Interface edits in a minibinder against a Pedobacter nuclear transport factor 2 family protein

The target was a nuclear transport factor 2 family protein from Pedobacter.

Target sequence: MTPNEQLINKFYTAFAHSDFKTMQESYADDAIFNDPVFGNLNADQVRAMWQMLISRGKDLKIEFGQIEQQDEEKVTAIWKASYLFTATGKKVINNVKSSFEIKEGKITNQTDEFDFKKWAKQAFGFGGWLLGGTRNFKEKVGEQARKNLMGFMKKISQP

Starting minibinder, 92 residues: MTLEEFKQRIKTHLEENGVERVDEQLNFSEERWQATYEKMENMTEEEIAELEQALQFLEGIPEQRGSIDGGQRFLIQFLRAYIQLMEEKLNQ

All structures and binding outcomes here were computed predictions rather than measurements.

The first variant was E47D, which shortened a glutamate in binder helix 4 that lay against target F126. The edit was predicted to be harmless but no help, so the starting sequence remained the working design. D47 still touched F126, and binder L58 picked up a contact with target K140. With the charge and the aromatic neighbor preserved, one methylene apparently mattered little.

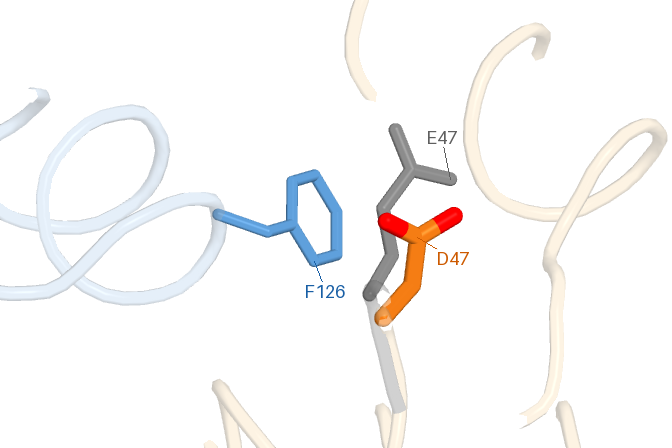
Binder edit E47D beside target F126, with the old side chain in gray, the new one in orange and the target in blue. Each close-up shows one of several predicted models, with close polar atoms joined by dashes; some don't hold up in repeat predictions, and the text doesn't count them.

R32L replaced an arginine in binder helix 3 that hydrogen-bonded to the backbone of target W129 and L130 and leaned on L130. By the score it was level with the working design, and it was not kept. Leucine could make neither hydrogen bond and settled against W129 instead. The new nonpolar contact may have roughly paid for what was lost.

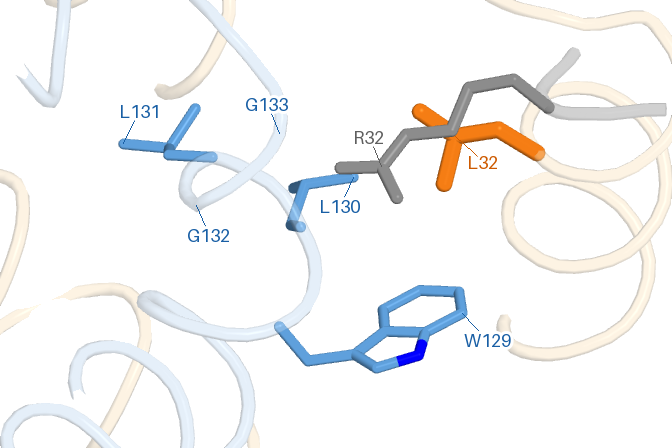
Binder edit R32L with target W129, L130 and L131.

In binder helix 4, Q53 touched target T88 and hydrogen-bonded to its backbone, and Q53Y put a ring in its place. The prediction was essentially unchanged, and Q53 stayed. Y53 gave up the hydrogen bond but contacted both T88 and target F124. Elsewhere, binder L58 met target K140, while binder R32 came near the similarly charged target K117. These gains and losses plausibly cancelled.

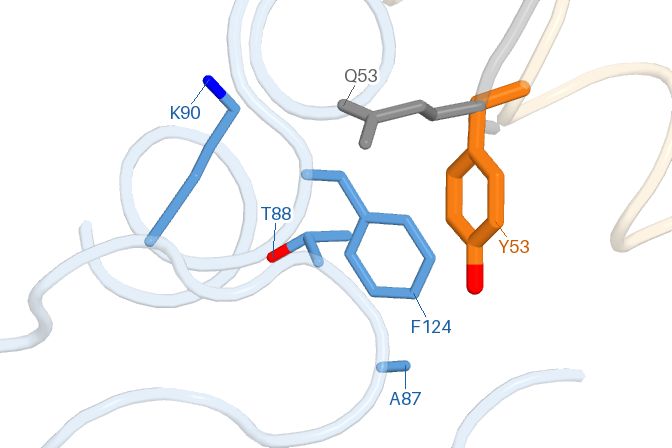
Binder edit Q53Y with target A87, T88, K90 and F124.

L75I moved the branch point of a helix 5 side chain that sat against target N136, F137 and K140. This was predicted to be harmful and was dropped. I75 kept N136 and F137 but traded K140 for target L131, and binder R32 lost its hydrogen bond to the backbone of target W129. Leucine and isoleucine are equal in size, so shape was the likely problem, perhaps along with isoleucine's lower preference for helices.

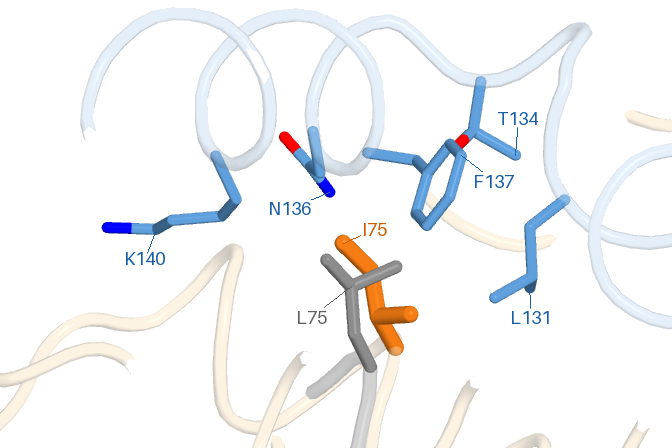
Binder edit L75I among target L131, T134, N136, F137 and K140.

Binder I61, in helix 4, rested against target K140, and I61R made it long and positive. The variant scored about the same as the working design and was not adopted. R61 found no lasting partner on the target, and the salt bridge between binder E46 and target K90 also disappeared. Neither lost contact seems to have been essential in this setting.

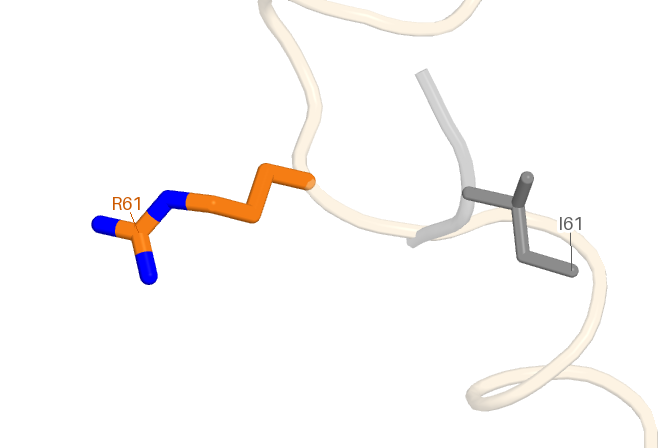
Binder edit I61R, with the old binder overlaid on the new pose and no target residue near enough to draw.

K39W put a tryptophan in binder helix 3, where lysine had lain along target F126. It was inferior by the score, so lysine was retained. W39 touched both F126 and target W129, and binder L58 reached target K140, but binder E46 lost its salt bridge to target K90. That bridge had also vanished with I61R at no apparent cost, so the contacts did not clearly explain the decline.

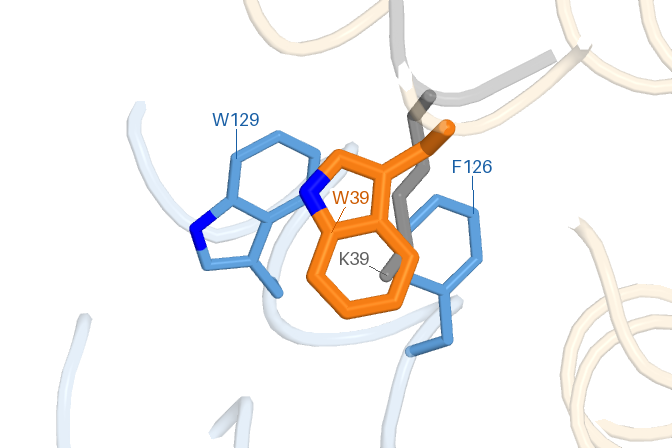
Binder edit K39W with target F126 and W129.

L75M offered a flexible, unbranched side chain to target N136, F137 and K140, the neighbors of binder L75. The edit was predicted to be harmful and was set aside. M75 preserved all of those contacts and added target L131, so a missing partner could not account for the result. Possibly methionine filled the space less snugly than leucine, or paid more for being held still.

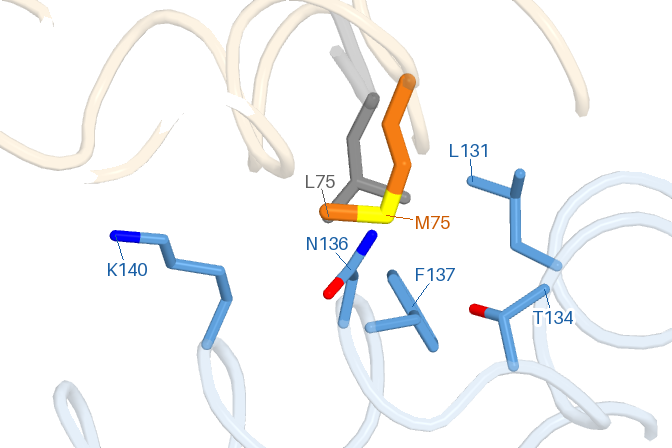
Binder edit L75M among target L131, T134, N136, F137 and K140.

A54Q enlarged an alanine in binder helix 4 that only grazed target F124 and G127. This variant was far inferior by the score and was discarded. The binder could no longer be placed on the target with confidence, leaving no new contacts to interpret. A reasonable guess is that alanine faced a spot where the chains passed too closely to admit a longer, polar side chain.

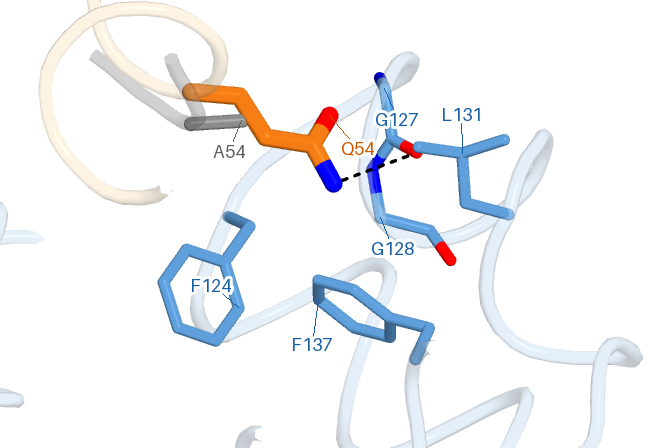
Binder edit A54Q with target F124, G127, G128, L131 and F137.

With L75F, an aromatic ring replaced the binder leucine that contacted target N136, F137 and K140. The predicted effect was very harmful, and leucine stayed. F75 touched target L131, T134, N136 and F137 but not K140. Binder Q25 lost its hydrogen bond to N136, and binder D69 no longer sat near the like charge of target E143. The ring probably shifted the local fit. Together with the isoleucine and methionine variants, this suggested that the site needed leucine's shape as well as its hydrophobicity.

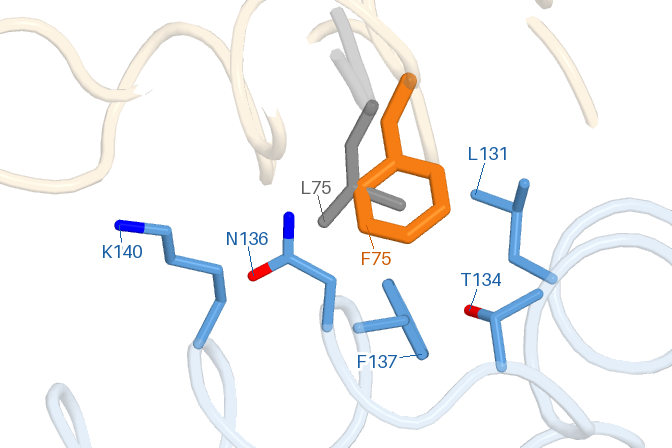
Binder edit L75F among target L131, T134, N136, F137 and K140.

A54G removed the methyl group with which binder A54 brushed target F124 and G127. It was inferior by the score and was not carried forward. G54 kept only a faint contact with F124, binder I61 came away from target K140, and binder L75 gained target L131. Glycine may have left a gap or loosened helix 4. Alanine therefore looked like a good compromise, small enough to fit while still supporting the helix.

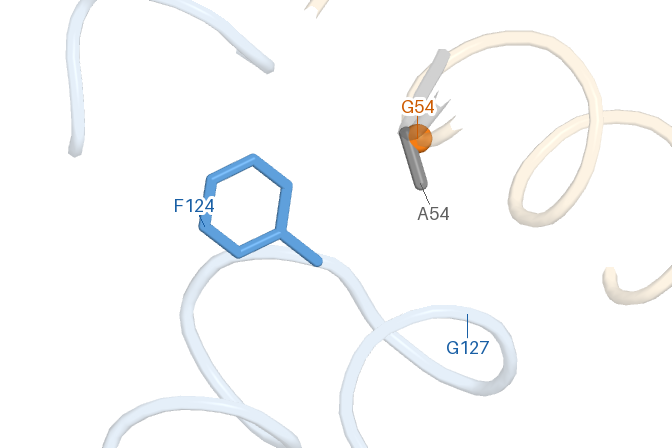
Binder edit A54G with target F124 and G127.

E16A removed a charge from binder helix 1, at a position with no persistent contact to the target. It was predicted to be harmless, with no gain, and the working design was left alone. A16 had no regular target partner either, which probably explained the indifference.

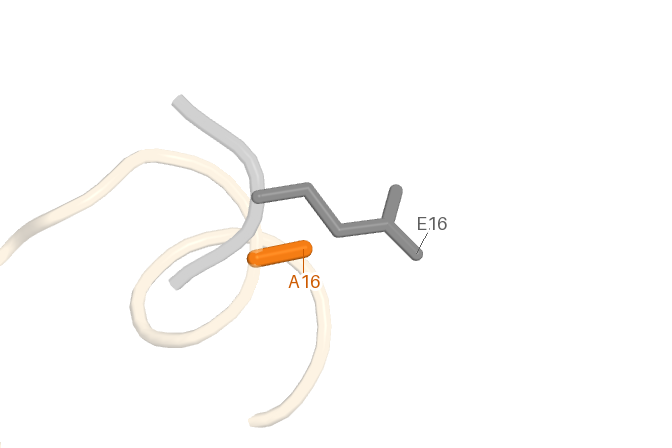
Binder edit E16A, with no target residue close enough to show.

Q25N shortened the side chain in binder helix 2 that hydrogen-bonded to target N136. The score hardly moved, and glutamine was retained. N25 made a hydrogen bond to the same residue, suggesting that this part of the interface could accommodate an amide of either length.

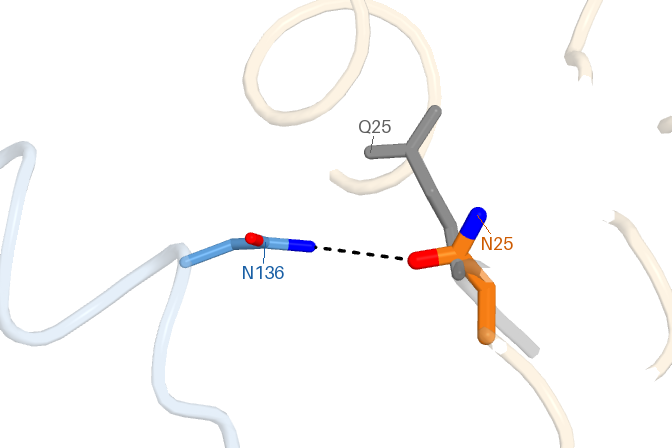
Binder edit Q25N beside target N136.

T36F exchanged a small helix 3 residue, which touched target L130, for phenylalanine. The edit was predicted to be helpful, and this variant became the working design. F36 lay against both target W129 and L130. Around it, binder K39 gained W129, binder L51 gained L130 and binder L75 gained target L131, although binder R32 lost its hydrogen bond to the L130 backbone. The ring likely covered this hydrophobic target helix better than the partly polar threonine had, and helped its neighbors settle in.

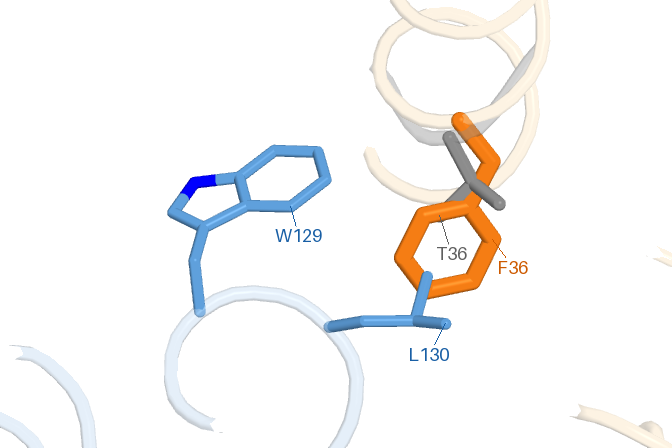
Binder edit T36F with target W129 and L130.

On the design carrying F36, I61E placed an acid where binder isoleucine had touched target K140. The variant was inferior by the score and was dropped. E61 formed no salt bridge with the lysine, nor any other stable target contact, and binder L75 lost target L131. Arginine had also given up the K140 contact, without penalty, so that loss alone was a weak explanation. The charge or the changed background may have mattered.

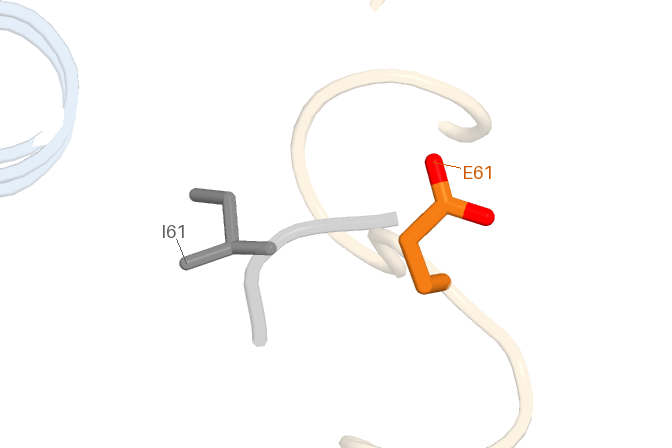
Binder edit I61E, with the old binder superimposed on the new pose and no target residue within drawing range.

E47R reversed the charge of the helix 4 glutamate that lay against target F126. It was superior by the score, so R47 joined F36 in the working design. Arginine simply touched F126 as well, and the contacts did not reveal the source of the gain. Since aspartate had made no difference, a positive charge or longer reach may have suited the aromatic ring better, though that remained an inference.

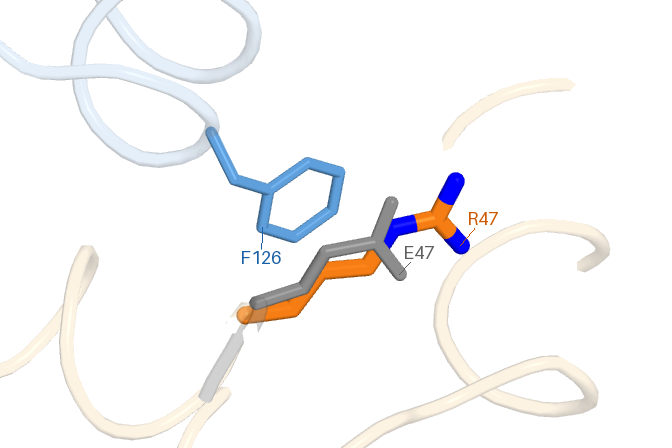
Binder edit E47R beside target F126.

Binder Q72, in helix 5, leaned on target K140, and Q72Y replaced its amide with a phenol ring. This was predicted to be harmful relative to the T36F/E47R working design and was not kept. Y72 still contacted K140 but gained no other partner. The extra bulk perhaps fitted poorly beside the lysine while offering it no opposite charge.

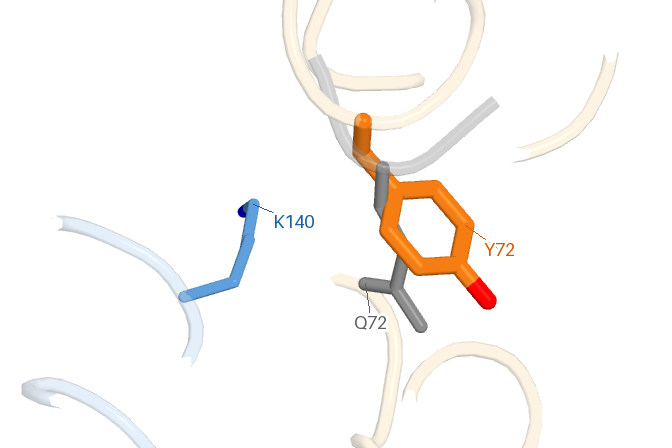
Binder edit Q72Y beside target K140.

E50K reversed a charge in binder helix 4. E50 had formed a salt bridge with target K90, hydrogen-bonded to the backbone of target F126, and nestled against target K90, G125 and F126. The variant was far inferior by the score and was rejected. No reliable arrangement of the complex emerged. Lysine would have faced a like charge at K90 and could not accept a backbone hydrogen bond, so the edit probably removed an anchor and added repulsion at once.

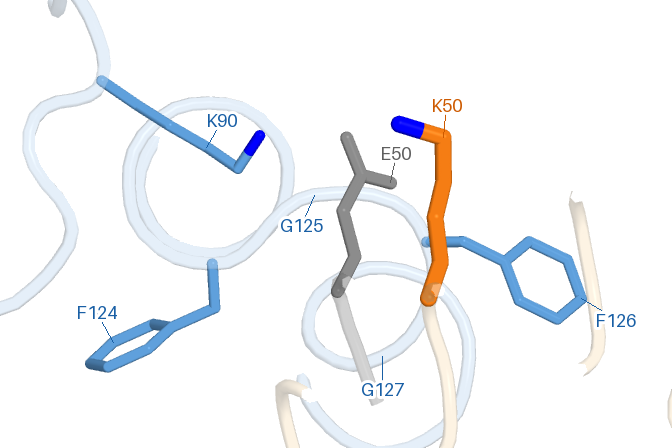
Binder edit E50K with target K90, F124, G125, F126 and G127.

Q72D put a short acid in place of the binder glutamine that rested on target K140. It was predicted to be helpful and entered the working design. D72 formed a salt bridge with K140, which also paired with binder D69. Compared with glutamine and tyrosine, which merely touched the lysine, aspartate most likely benefited from complementing its charge.

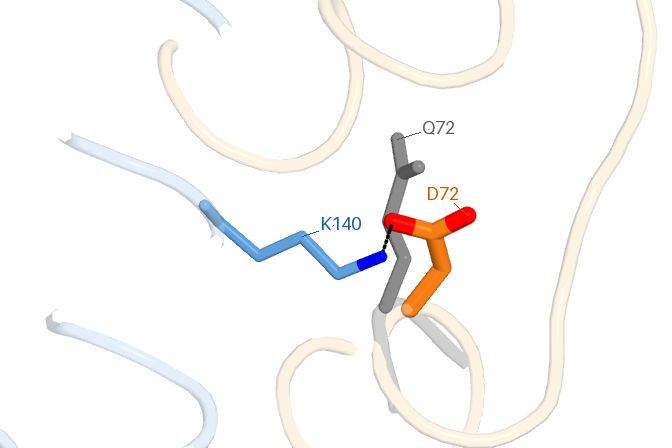
Binder edit Q72D beside target K140.

The best design overall was T36F/E47R/Q72D. It was far superior to the start by the score, and its interface was predicted with confidence.

Final sequence: MTLEEFKQRIKTHLEENGVERVDEQLNFSEERWQAFYEKMENMTEERIAELEQALQFLEGIPEQRGSIDGGDRFLIQFLRAYIQLMEEKLNQ

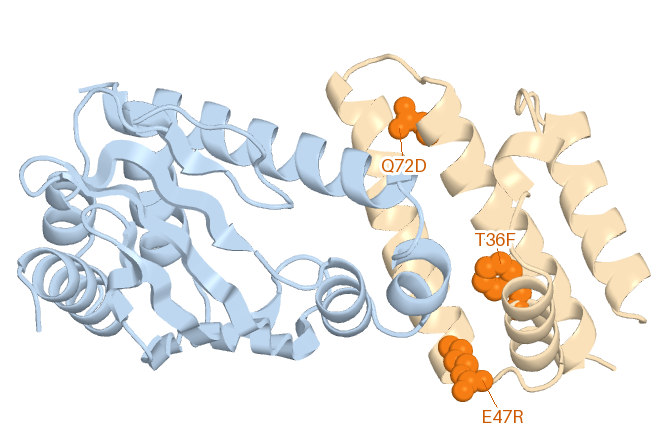
The whole final complex, with the target in pale blue, the binder in pale orange and the side chains that differ from the start as orange spheres.

The predictions favored a binder that covered the target's hydrophobic stretch of F124, F126, W129, L130, L131 and F137 with well-fitted nonpolar side chains. On the binder, that meant phenylalanine at 36, leucine at 75 and a small alanine at 54. Binder L51, F57, L58, F78, L79, Y82 and M86 also lined this surface in the final model, though none was varied. Around that patch, the predictions favored binder acids facing target lysines, with E50 against K90 and D72 against K140, and an arginine at binder position 47 beside target F126.

Binder positions 16, 25, 32 and 53 each tolerated the one replacement tried, and 61 accepted arginine. The predictions argued against lysine at 50, glutamine or glycine at 54, and isoleucine, methionine or phenylalanine at 75, as well as tryptophan at 39, glutamate at 61 and tyrosine at 72. An added ring or acid was favored only at particular sites, so nearness to a hydrophobic patch or a lysine was not enough to predict a gain.